Designing an antibody against ribosomal protein eL14

A glutamate in a proline-rich loop stands out on the target, large ribosomal subunit protein eL14 from Ignicoccus hospitalis. The starting antibody Fv surrounds it with light-chain residues, while the heavy chain covers a neighbouring hydrophobic patch. All structures here are models, and every binding effect is a prediction made by scoring them.

Target: MPAIEVGRVCVIIAGRRAGKKCVIVDLIDDKFVLVTGPKELNGVKRRRMNIKHLEPLDKKVEIEKGADDAKVLEAIRQAGLEEFMKEEVKPELPVPPSLGAYL

Starting antibody, numbered sequentially along each chain: VH: QVQLQQWGAGLLKPSETLSLTCAVYGGSFIAAILSWIRQPPGKGLEWIGEISENGITNYNPSLKSRVTMSVDTSKNQFSLKVSSVTAADTAVYFCARFRVFFPEDSVWGKGTTVTVSS VL: QSVLTQPPSASGTPGQRVSISCSGSSSNIGRYNVWWYQQLPGTAPKLLIFRNNERPSGVPDRFSGSKSGTSASLAISGLRSEDEADYYCAAWDDSLNAWVFGTGTKVTVL

Predicted complex (target, then binder):
């Protein structure tokens, strides 16, 4: 399982941004990290996020801890991941009624 | 790796209530569908129902009047009750966890044999 | 009676190709993705195919799925003795508001 660390690409799995991707830019504590899409790339703005709401992927970008969104975007482009970061992970569709109410 | 462990009474008399519990280790209920499926001896699979983390249920209409599911997120557990059992409820009962965004990562418990005496 | 019908059995010799049909309707396969499960004797079902034709990591590419209209098919090429198992299709059904499993197919390797 991929590690939770600076530069890790994740899928958001809860809330209104579920299915969108982000990069971990800082580790805040044992429960929270700072993430960004960045917003100009896929609409995920820089924000605190609970680690439980993230699924880490086998992809990383090279950034320093706390890198600003411009540096993150540059690193995404250098890794060839720009289109990947824009692609949303769709839930299994069609979604059963019980699950649709959950998402 | 995510693992499911299930338990409950395996031998019942007619009219009793079947009660099973499933615990999820190494994974969460976030964006998950928690299901029960049964298989009578020598027969196929029958979906009993499902429950989400926030307690929303959907039950097989053929069983709905007798089925109750619940979830305890603090223990990472979910449960099945089937009331008024008969010999027709004799089966292996499986719990399963399906992931909405990563369905390829679904996991099943090993099953609990439930026998209802005739 | 299940709304997803499979042949009760299929057989082949090692190396042969075996196909298993799953016949449904517009309320299930005609609208929703098909899943396939392998159940080895004495074990829980294992996901073999999802989204009609996708394989989870670790499932050999000799297993393939397809869907046309209201029917689906699982094919096993290069049949091996370890493929002897029961196979089930599954799909959501709008009319029943439920997941349904197919009637099951026992594959025997001769």

Q: Step 1 makes heavy-chain F29→L in CDR-H1. How does it compare with the baseline, the best design so far?

A: It scores about the same and is not kept. Neither side chain touches the target steadily, which may be why the smaller hydrophobic residue is tolerated.

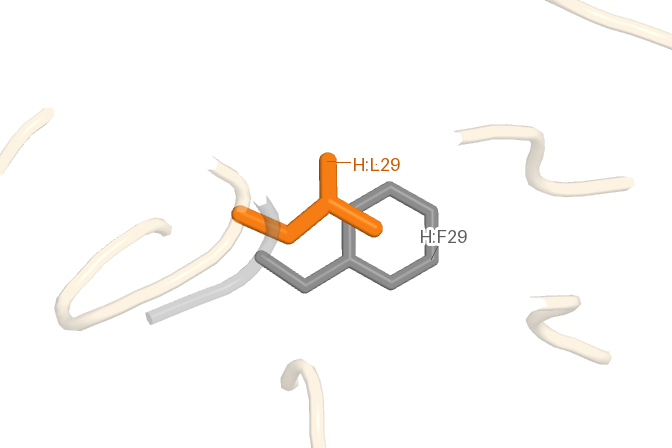
Heavy-chain F29→L has no target residue near enough to draw; close-ups show old side chains in gray, new ones in orange and target residues in blue. In every panel, a dashed line is a polar contact in that particular model; the description keeps to bonds found in a majority of the models.

Q: What does heavy-chain E53→L in CDR-H2 do?

A: It scores far below the baseline and is dropped. Glutamate hydrogen-bonds to target Y102, whereas leucine can only rest against it, and the antibody shifts position. A polar side chain appears to suit this spot better.

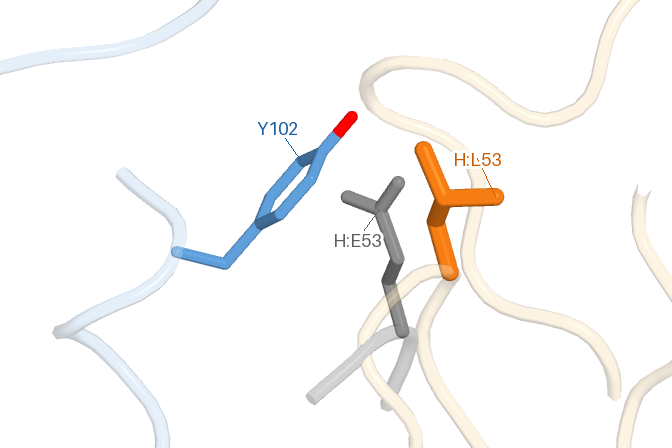
Heavy-chain E53→L is shown with target Y102.

Q: How does heavy-chain A31→Y + S52→F + E53→L fare alongside light-chain W99→Y?

A: The set is predicted to diminish binding sharply, so the baseline stays. Originally, heavy-chain A31 grazes target I13 and Y102, heavy-chain S52 and E53 also meet Y102, and light-chain W99 brushes target P96. The mutant cannot be placed reliably. Crowding by the new rings is plausible, but E53→L is already costly alone.

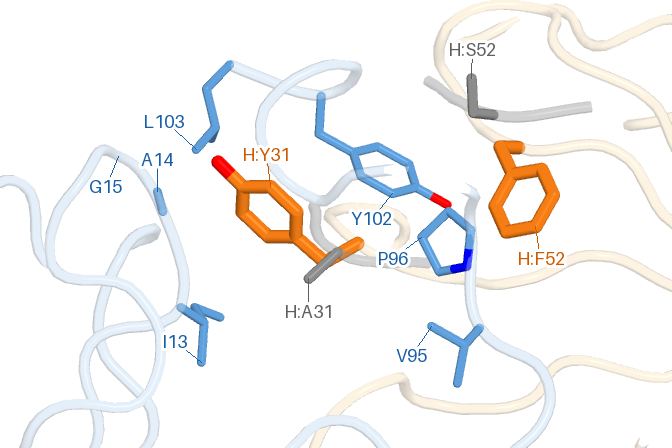
Heavy-chain A31→Y + S52→F appears among target residues including I13, P96 and Y102.

Q: Step 4 makes heavy-chain F101→L in CDR-H3. What follows?

A: Predicted binding hardly changes, and F101 stays. Its ring spans target I13, A18, G19, V89, K90, P91 and L103. Leucine retains I13, A18 and P91, while heavy-chain V100 loses its backbone hydrogen bond to target E92. New contacts, such as heavy-chain F102 against target V89, may compensate.

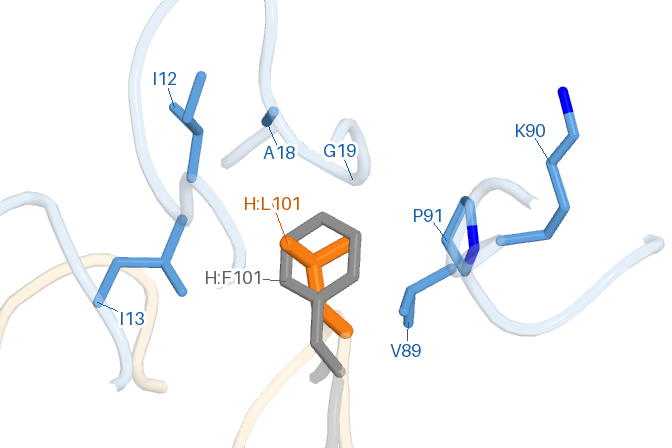
Heavy-chain F101→L faces target residues including I13, A18, V89 and P91.

Q: What is the effect of heavy-chain A31→W in CDR-H1?

A: The design scores far below the baseline and is discarded. Alanine lightly touches target I13 and Y102, but tryptophan yields no dependable model of the complex. Together with the tyrosine in step 3, this suggests there is little room here.

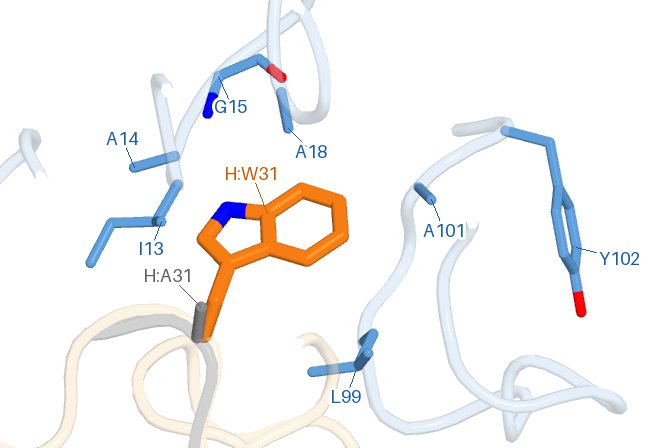
Heavy-chain A31→W is drawn with target residues including I13, A14, L99 and Y102.

Q: What comes of light-chain W92→F + D94→L + A98→M + W99→E, all in CDR-L3?

A: This is predicted to boost binding and becomes the baseline. Light-chain W92 lies against target P96 and P97, whereas F92 meets target P94; proline rings make good partners for aromatic faces. Light-chain L94, M98 and E99 make no steady contact. Elsewhere, heavy-chain I33 gains target P96. The step cannot assign credit to any one mutation.

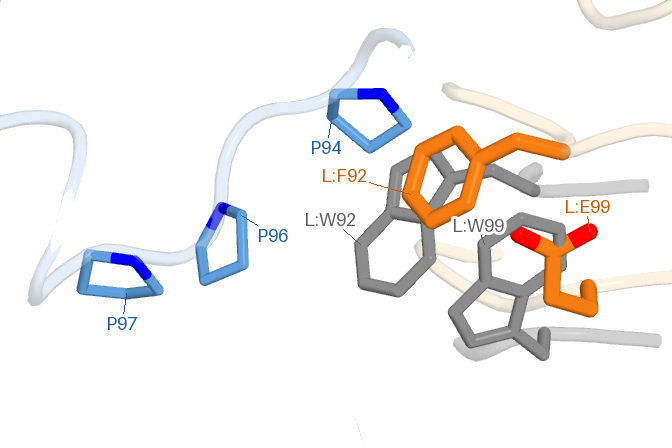
Light-chain W92→F + W99→E is shown with target P94, P96 and P97.

Q: What if light-chain F92→W is made alone?

A: It scores level with the baseline, which keeps F92. Either ring rests on target P94, so the two seem interchangeable in this background.

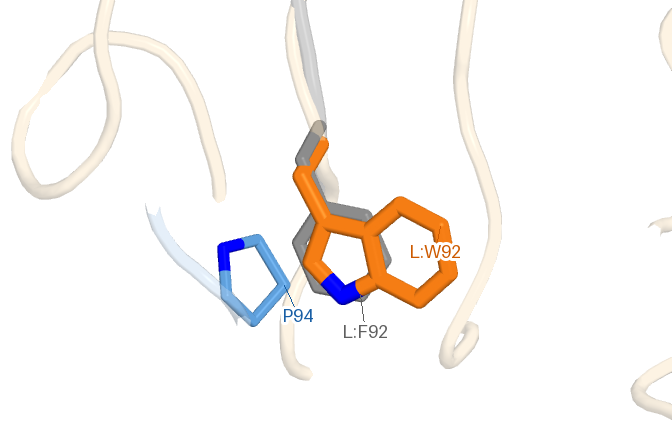
Light-chain F92→W sits beside target P94.

Q: Step 8 makes heavy-chain D105→S in CDR-H3. How does it score?

A: Probably below the baseline, so D105 remains. Serine removes a negative charge near target E55, which might be expected to help. However, heavy-chain I30 loses target K52 and heavy-chain I33 loses target P96. These losses may outweigh both the relief and new packing by heavy-chain F101 and F102.

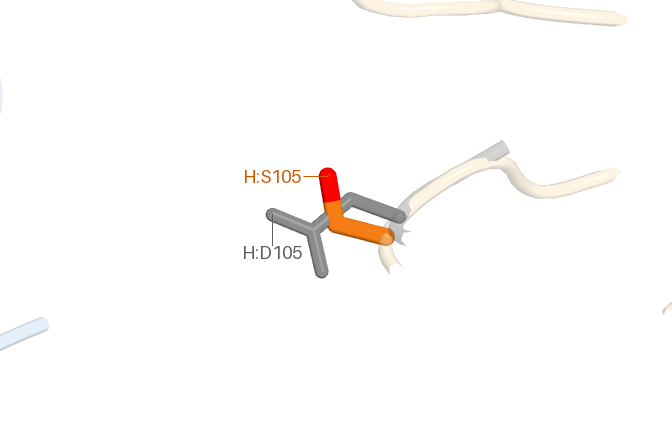
Heavy-chain D105→S is shown with no target residue in drawing range.

Q: What about heavy-chain E53→D + D105→G with light-chain L94→G + M98→Q?

A: The combination probably diminishes predicted binding and is set aside. Heavy-chain E53 has no steady contact in this baseline, while D53 hydrogen-bonds to target S98. The other new residues have no lasting target partners. As in step 8, the charge near target E55 disappears and heavy-chain I30 loses target K52. Light-chain Y32 also leaves target P94, but no single cause is isolated.

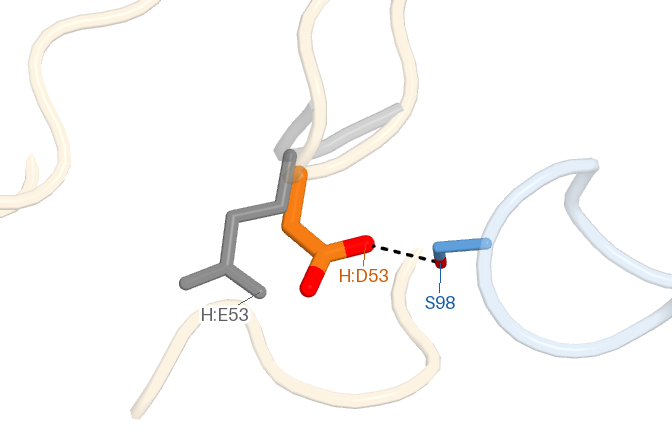
Heavy-chain E53→D appears with target S98.

Q: Step 10 combines heavy-chain F98→K with light-chain N33→S + F92→W + L94→D. Where does it land?

A: It scores below the baseline and is not adopted. Light-chain S33 preserves the hydrogen bond to target E92, and light-chain W92 still meets target P94. The other mutated positions lack steady contacts before and after. The cost may lie elsewhere: heavy-chain I30 trades target I13 and K52 for E55, and heavy-chain F101 loses target A18.

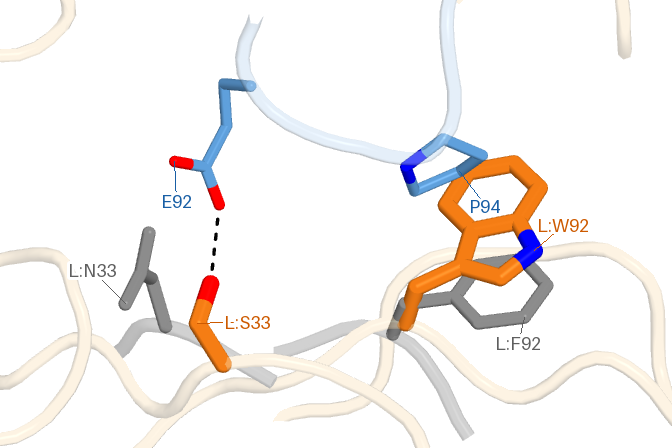
Light-chain N33→S + F92→W is drawn with target E92 and P94.

Q: How does heavy-chain F98→E in CDR-H3 affect the design?

A: It scores above the baseline and is carried forward. Phenylalanine has no steady target contact, and glutamate only grazes target E92, a like charge, so direct contact does not explain the gain. The effect may be indirect, since heavy-chain N54 now meets target S98 and heavy-chain F101 reaches target L99.

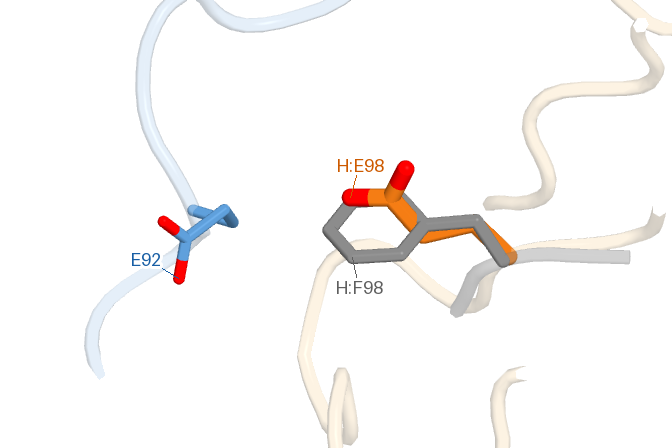
Heavy-chain F98→E is shown near target E92.

Q: What happens with heavy-chain A31→M + S52→L + F102→V and light-chain R51→W?

A: Predicted binding diminishes greatly, and the set is rejected. No trustworthy arrangement emerges, leaving only the old contacts as clues. Tryptophan cannot reproduce the salt bridge from light-chain R51 to target E92, and valine offers less surface than heavy-chain F102 to target V11 and E55. Heavy-chain positions 31 and 52 also grow close to the target. Any of these could contribute.

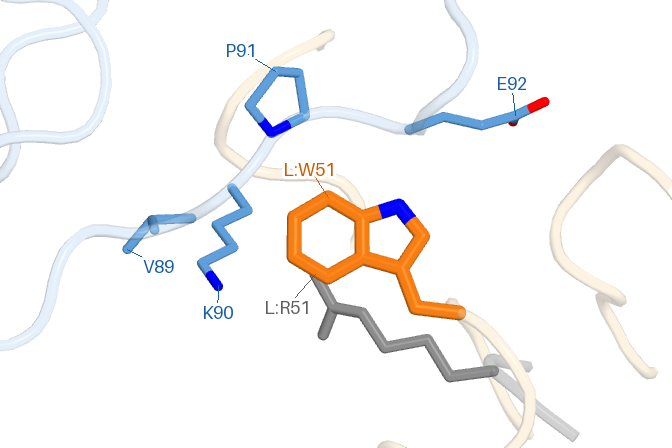
Light-chain R51→W appears with target V89, K90, P91 and E92.

Q: What does light-chain F92→W do now that heavy-chain E98 is present?

A: It scores below the baseline, so F92 is retained. Both rings still touch target P94, but heavy-chain I56 loses target P97 and heavy-chain V100 loses target P96, despite new hydrogen bonds to target S98. Comparison with step 7 suggests that the preferred ring depends on the surrounding sequence.

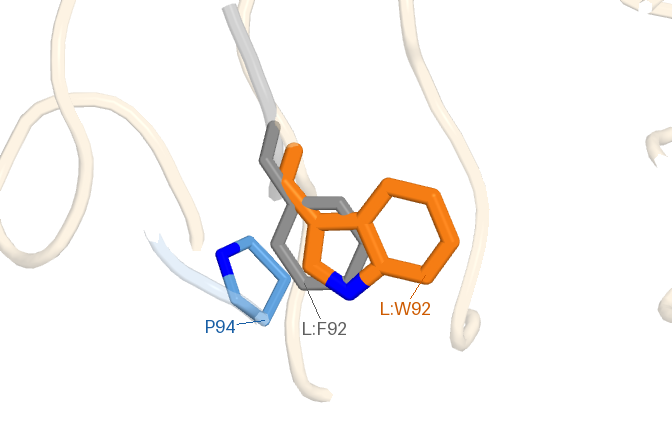
Light-chain F92→W is drawn against target P94.

Q: Step 14 pairs heavy-chain S52→A with light-chain F92→W + L94→D + E99→W. What is the result?

A: These mutations are predicted to diminish binding and are left behind. Heavy-chain S52 skims target P96, P97 and S98, whereas A52 settles against target S98 and L99. Light-chain W92 keeps target P94, and light-chain positions 94 and 99 still lack steady contacts. Heavy-chain I56 again loses target P97, so F92→W may account for part of the drop.

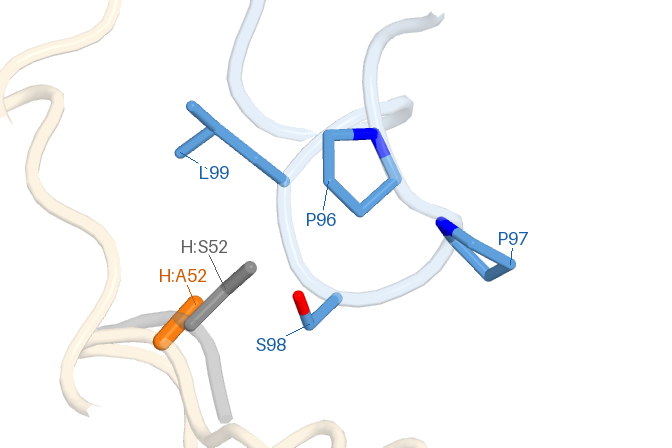
Heavy-chain S52→A is shown with target P96, P97, S98 and L99.

Q: How does light-chain L94→D perform by itself?

A: It scores slightly above the baseline and is kept, restoring the starting residue. Neither side chain holds a target contact, although heavy-chain P103 now rests against target E92. Aspartate may simply suit a position outside the interface better than oily leucine does.

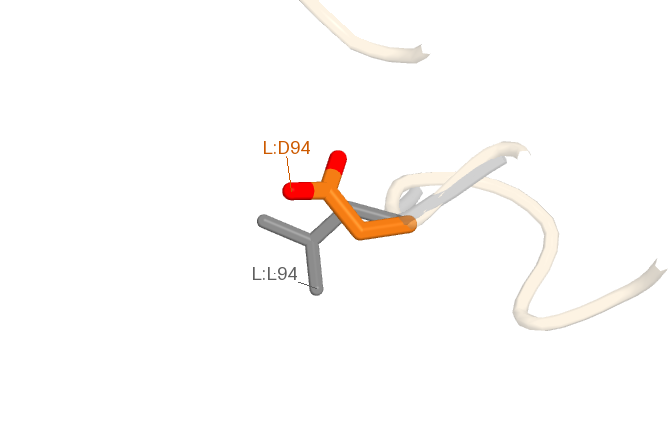
Light-chain L94→D has no target residue close enough to show.

The best design carries heavy-chain F98→E and light-chain W92→F + A98→M + W99→E. It scores far above the start, and its interface is modelled with confidence.

Final antibody: VH: QVQLQQWGAGLLKPSETLSLTCAVYGGSFIAAILSWIRQPPGKGLEWIGEISENGITNYNPSLKSRVTMSVDTSKNQFSLKVSSVTAADTAVYFCARERVFFPEDSVWGKGTTVTVSS VL: QSVLTQPPSASGTPGQRVSISCSGSSSNIGRYNVWWYQQLPGTAPKLLIFRNNERPSGVPDRFSGSKSGTSASLAISGLRSEDEADYYCAAFDDSLNMEVFGTGTKVTVL

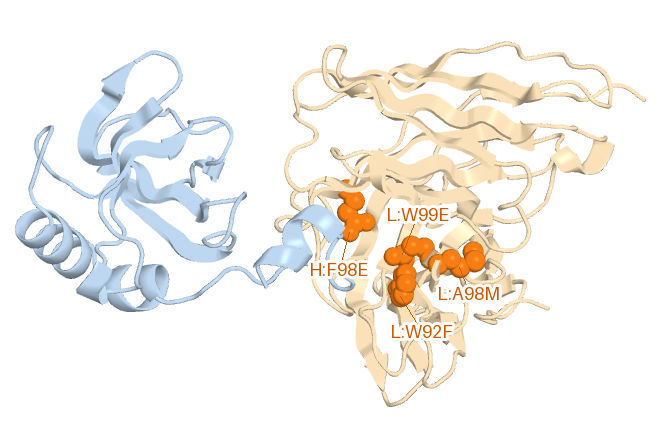
The final complex shows the target in pale blue, the antibody in pale orange and side chains changed from the start as orange spheres.

The predictions favor a binder that holds target E92 with a salt bridge from light-chain R51, a hydrogen bond from light-chain N33, the ring of light-chain W35 and the backbone of heavy-chain V100. Hydrophobic heavy-chain I30, F101 and F102 cover the patch around target V11, I13 and A18, with leucine tolerated in place of F101, while positive heavy-chain R99 pairs with target E55. The target's prolines take nonpolar surfaces: light-chain Y32 and F92 at P94, heavy-chain V100 at P91 and P96, and heavy-chain I56 at P97.

On the heavy chain, the predictions also favor a small residue at 31, glutamate over leucine at 53, glutamate over phenylalanine at 98, and probably aspartate at 105. They argue against bulk at heavy-chain 31, against tryptophan at light-chain 92 once heavy-chain E98 is present, and against removing an acidic residue merely because it lies near another.